A binder to this site on a rhodanese domain-containing protein has to satisfy two kinds of chemistry at once. The surface joins β-strands, a short helix and loops, so small aliphatic side chains that favor burial lie beside charged groups and backbone amides that need water or a polar partner.

Target sequence: MEGTEFHQDVVTVDVRAAKDLLGSAGYRYLDVRSVEEFNKSHVENAHNVPYMFITEAGRVKNPDFVAQVLAICKSEDHLVVACNSGGRSFRASVDLIDSGFKHIVNMGGGYSAWVDAGFAGNKPAEDLKTSCKFRP

Starting nanobody (VHH): QVKLEESGGGLVQAGRSLRLSCAASEHTSSIFLMGWFRQAPGKERESVAVINFRDDSTSYADSVKGRFTISRDNAKKTLYLQMNSLKPEDTAVYYCAALLGGRRGSFSWGQGTQVTVSS

Residues are numbered sequentially along each chain, without an antibody numbering scheme. Nothing was measured: the structures were predicted, and each effect came from comparing how the modelled interfaces scored.

In the starting model, which served as the first lead, the binder's CDR3 ran along target T12 to D14 and reached the helix bearing A17, D20 and L21. CDR1 met target V11, L21 and V105, while CDR2 lay against target H103. The framework also took part, with binder R45 forming a salt bridge to target D20.

## Variant 1: G101->F

G101->F, in CDR3, was predicted to be tolerated, and the current lead was unchanged. The glycine had only grazed target V11, whereas the phenylalanine rested against it. An aromatic ring suits a valine neighbor, but this added contact brought no evident benefit.

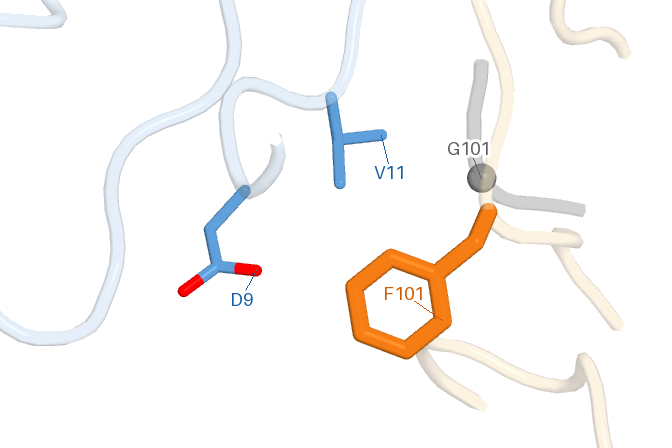
G101->F near target D9 and V11, with the old side chain in gray, the new one in orange and target residues in blue. Only one of the repeated predictions is pictured each time, with dashes for its possible hydrogen bonds; some don't hold up in repeat predictions, and the text doesn't count them.

## Variant 2: S57->T + L99->P

With S57->T + L99->P, the modelled interface deteriorated sharply, and the pair was dropped. In the lead, CDR2 residue S57 hydrogen-bonded to target H103, and CDR3 residue L99 lay against target V13. The variant could not be placed reliably, so its contacts were unknown. Proline shortens the hydrophobic reach and removes a backbone NH, making it a plausible cause, but threonine's added branch may also have mattered.

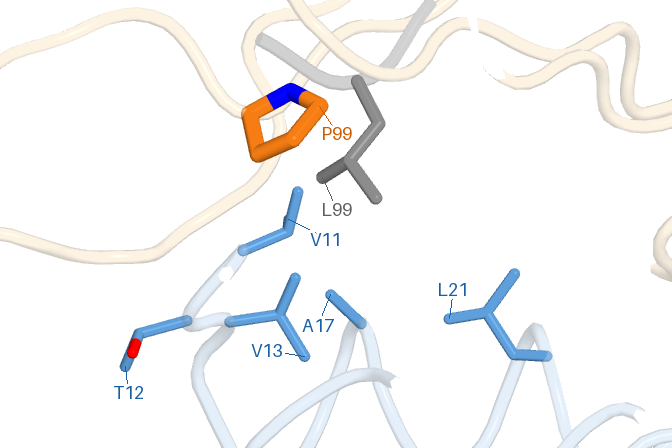
L99->P with target V11, T12, V13, A17 and L21.

## Variant 3: D55->T + L99->F

D55->T + L99->F scored far below the current lead and was not kept. Binder D55, in CDR2, had hydrogen-bonded to target H103, and binder L99 had covered target V13. No dependable binding arrangement emerged. Losing the carboxylate may have weakened the histidine contact, or the rigid ring may have fitted poorly in leucine's place; the pair could not separate these explanations.

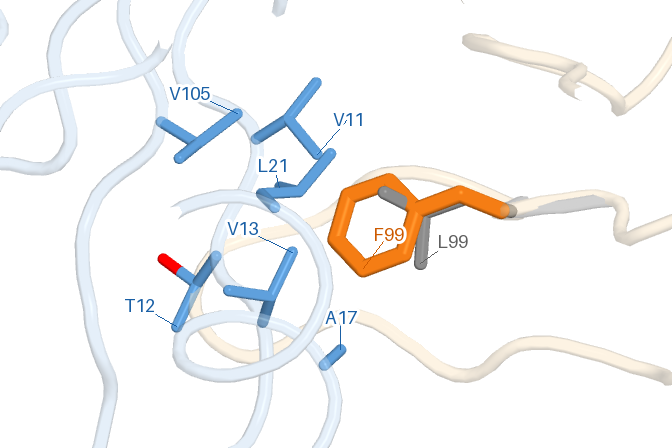
L99->F, laid onto the earlier design's pose, with target V11, V13, A17, L21 and V105.

## Variant 4: F107->L

The CDR3 swap F107->L was expected to give a weaker binder, so phenylalanine stayed. Its ring had spanned A17, D20 and L21 on the target helix. Leucine still reached A17 and D20 but lost L21, suggesting that this position needed breadth as well as hydrophobicity.

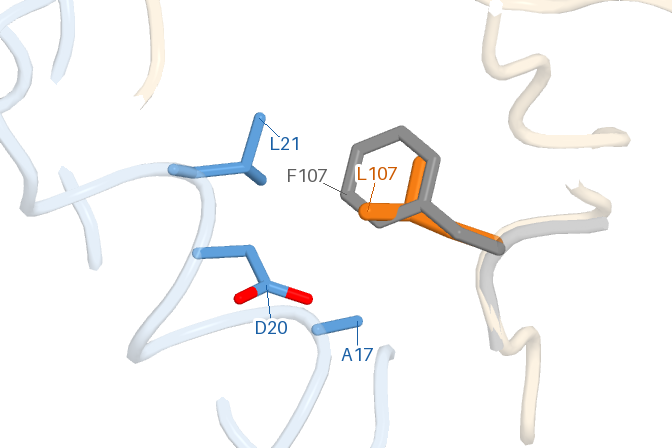
F107->L against target A17, D20 and L21.

## Variant 5: G105->D

G105->D scored about level with the current lead and was not carried forward. Both glycine and aspartate at this CDR3 position made backbone hydrogen bonds with the backbone of target T12 and D14, which fits an interaction that depends little on the side chain. Neighboring binder S106 gained a hydrogen bond to target D14, without a net predicted gain.

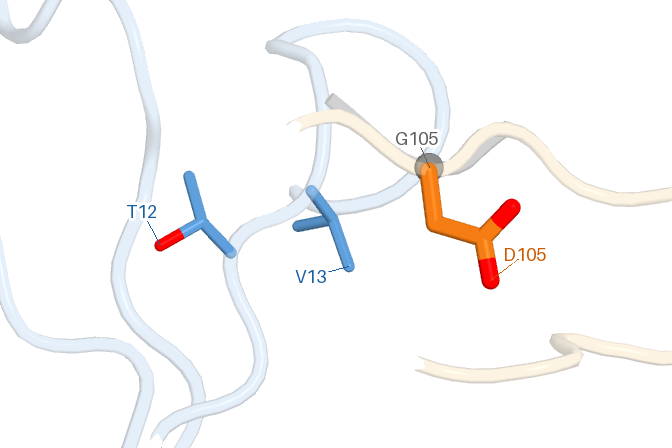
G105->D beside target T12 and V13.

## Variant 6: F32->Y + S57->Q

F32->Y + S57->Q was predicted to be advantageous and became the current lead. In CDR1, Y32 preserved the ring's contact with target V11 and V105 and added a hydrogen bond to the backbone of target I104. In CDR2, Q57 stayed against target H103 but gave up serine's hydrogen bond. Binder R103 also came into contact with target F6.

Tyrosine can cover nonpolar side chains while offering a hydroxyl to nearby backbone, which may have helped. Neither swap was tested alone, however, so the credit belonged to the pair.

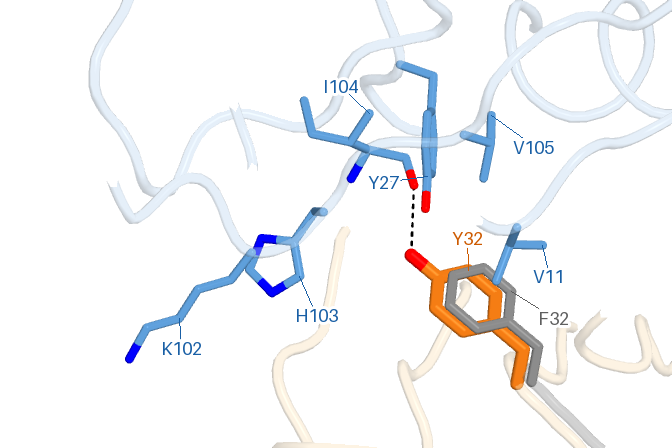
F32->Y with target V11, Y27, H103, I104 and V105.

## Variant 7: D55->G + S59->K

The CDR2 pair D55->G + S59->K was predicted to be severely damaging and was set aside. Binder D55 had rested on target H103 and hydrogen-bonded to it, while binder S59 had bonded to the backbone of target A25. The variant's position on the target was uncertain. Glycine removed one polar side chain, and lysine replaced a compact hydroxyl with a long cation, so either could have disrupted this edge of the interface.

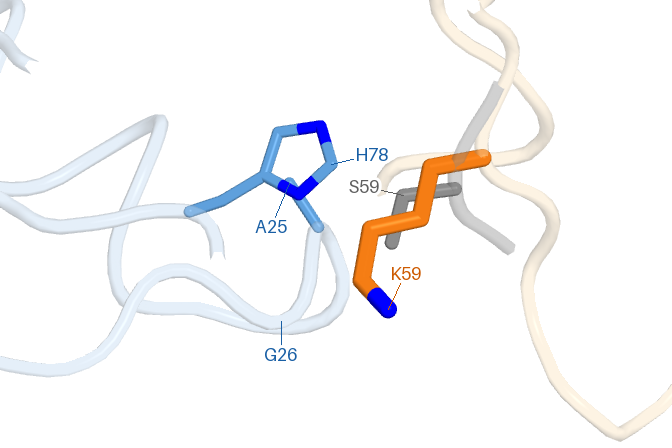
S59->K near target A25, G26 and H78.

## Variant 8: D55->W

The modelled interface deteriorated with D55->W, and the lead kept its aspartate. Tryptophan lay against target K102 and lost both the hydrogen bond and the close contact with target H103. Binder Q57 picked up a hydrogen bond to that histidine, but this apparently did not compensate. A small acceptor seemed better suited to the imidazole than a bulky ring.

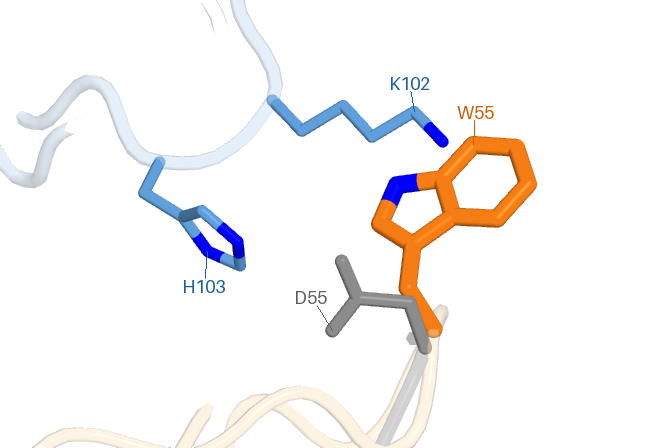
D55->W beside target K102 and H103.

## Variant 9: V50->F

V50->F, in CDR2, scored above the current lead and replaced it. Valine had scarcely reached target A25 and Y27, whereas phenylalanine settled against both and against target L21. The larger ring probably filled a hydrophobic space that valine had left open.

The hydrogen bond from binder Y32 to target I104 disappeared, as did the contact between binder R103 and target F6. Neither therefore appeared essential to a favorable prediction.

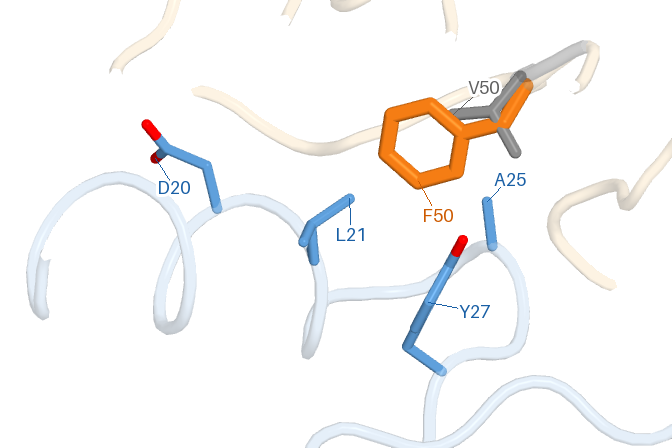
V50->F among target D20, L21, A25 and Y27.

## Variant 10: D55->T + F107->A

D55->T + F107->A was expected to make a much weaker binder and was discarded. The swaps removed the carboxylate that bonded to target H103 and the ring that covered target A17, D20 and L21. The prediction offered no trustworthy arrangement to inspect. Single swaps at both positions had already scored below their leads, so both losses may have contributed.

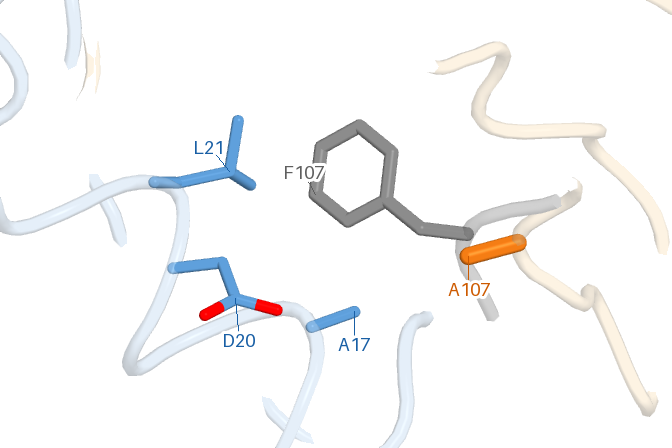
F107->A, laid onto the earlier design's pose, with target A17, D20 and L21.

## Variant 11: L99->P + R103->N

The CDR3 pair L99->P + R103->N scored far below the current lead, which stood. Binder L99 by then contacted both V13 and L21 of the target, while binder R103 only brushed target T12. The variant had no reliable placement. Proline was the likelier cause, since it replaced the more engaged residue and could have reshaped the loop, but it was not tested alone.

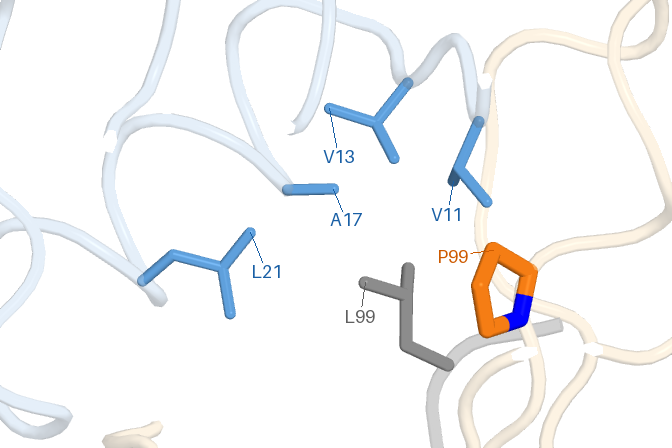
L99->P with target V11, V13, A17 and L21.

## Variant 12: D55->L + R103->Y

For D55->L + R103->Y, the modelled interface deteriorated greatly, and neither swap was retained. Like tryptophan before it, L55 contacted target K102 instead of H103, and binder Q57 formed a hydrogen bond to the histidine. Binder Y103 remained as marginal to target T12 as the arginine had been.

Farther away, binder L33 and F50 both lost target L21, and binder S47 lost its hydrogen bond to the backbone of target A25. This suggested a broader shift in the interface, which could not be assigned to either swap.

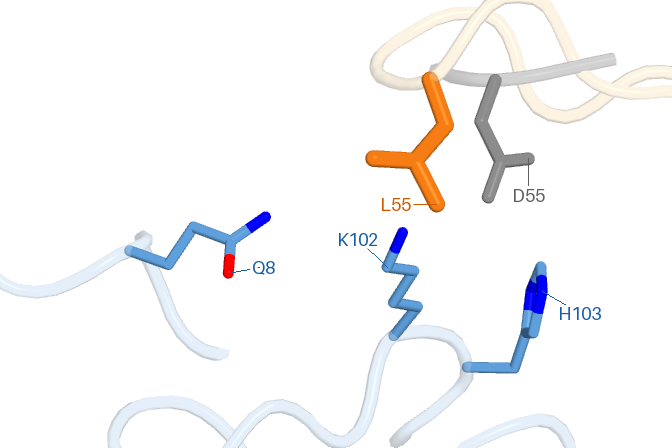
D55->L near target Q8, K102 and H103.

## Variant 13: L99->H

L99->H was predicted to be strongly damaging, so leucine remained. It had bridged target V13 and L21, and with histidine the binder could no longer be positioned with confidence. A polar imidazole was probably a poor match for these aliphatic neighbors. Together with the paired proline and phenylalanine swaps, this suggested that leucine's shape and nonpolar character both mattered.

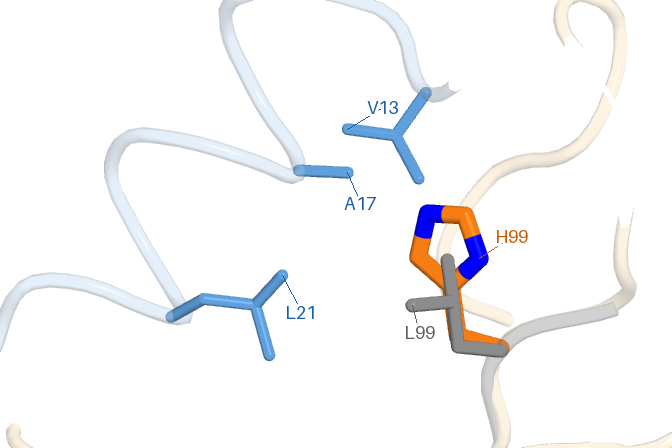
L99->H, laid onto the earlier design's pose, with target V13, A17 and L21.

## Variant 14: F50->Y

F50->Y was expected to yield a far weaker binder and was not adopted. Phenylalanine had touched target L21, A25 and Y27, but tyrosine kept only A25. Its hydroxyl may have lacked room or a polar partner, pushing the ring off its hydrophobic neighbors. The same chemical change had been part of a favorable pair at binder position 32, where it found a backbone partner.

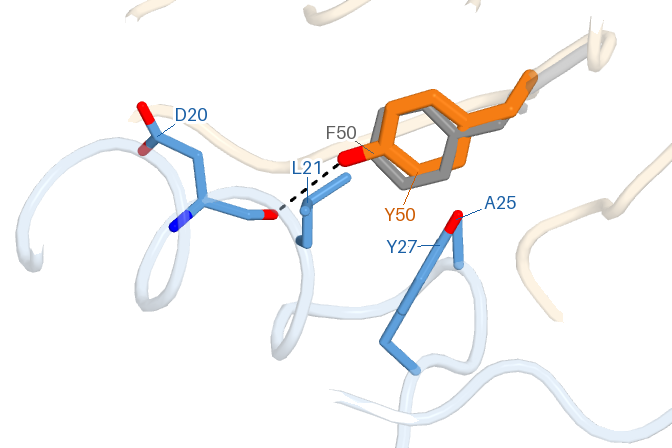
F50->Y among target D20, L21, A25 and Y27.

## Variant 15: R104->E

R104->E, in CDR3, was predicted to be tolerated and left the current lead in place. Arginine and glutamate both made only glancing contact with target T12. The indifference to a charge reversal suggested that this side chain contributed little to the interface.

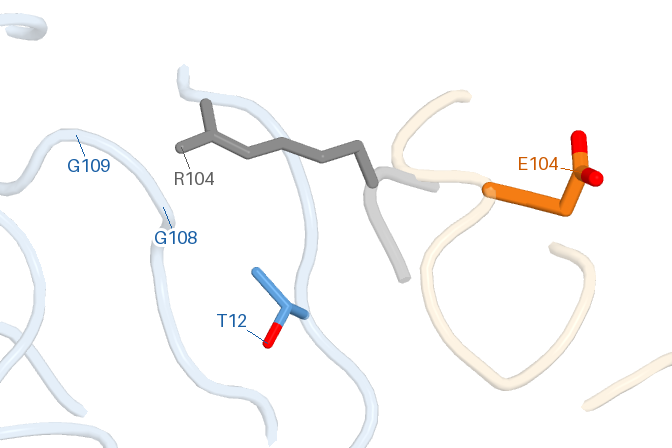
R104->E with target T12, G108 and G109.

## What the target wants from a binder

The best design was the lead from variant 9, carrying F32->Y + V50->F + S57->Q. It scored above the starting nanobody, and its interface was predicted with confidence.

Final sequence: QVKLEESGGGLVQAGRSLRLSCAASEHTSSIYLMGWFRQAPGKERESVAFINFRDDQTSYADSVKGRFTISRDNAKKTLYLQMNSLKPEDTAVYYCAALLGGRRGSFSWGQGTQVTVSS

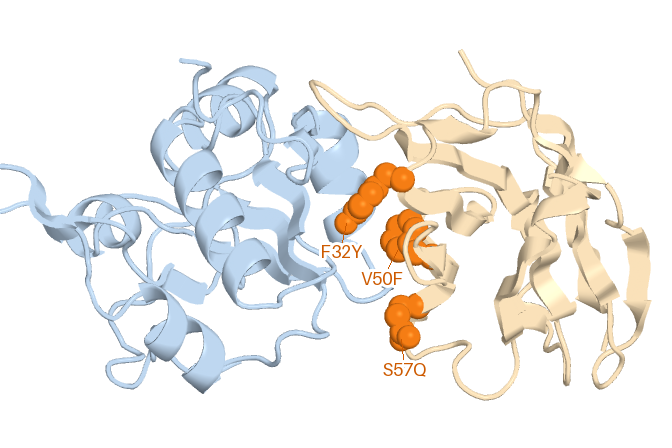
The whole final complex, with the target in pale blue, the binder in pale orange and the side chains changed from the start as orange spheres.

The predictions favored close-fitting nonpolar side chains around target L21: phenylalanine at binder position 50, reaching target A25 and Y27; leucine at 99, reaching target V13; and phenylalanine at 107, spanning the helix. At target H103, they favored a small hydrogen-bond acceptor, aspartate, at binder position 55. Binder Y32 over target V11 and V105, and Q57 beside target H103, were supported as a pair.

The modelled interface also relied on backbone bonds from binder G102 and G105 to the target's T12 to D14 stretch. Framework contacts from binder F37, R45 and W109 to target D20, and from E46 and S47 around target S24, persisted but were never tested by a swap. Binder positions 101, 104 and 105 each accepted a very different side chain without predicted benefit.

The predictions argued against a hydroxyl on the ring at binder position 50, a smaller side chain at 107, a bulky hydrophobe at 55 and histidine at 99. Proline and phenylalanine at 99 were also suspect, although they were seen only in paired swaps.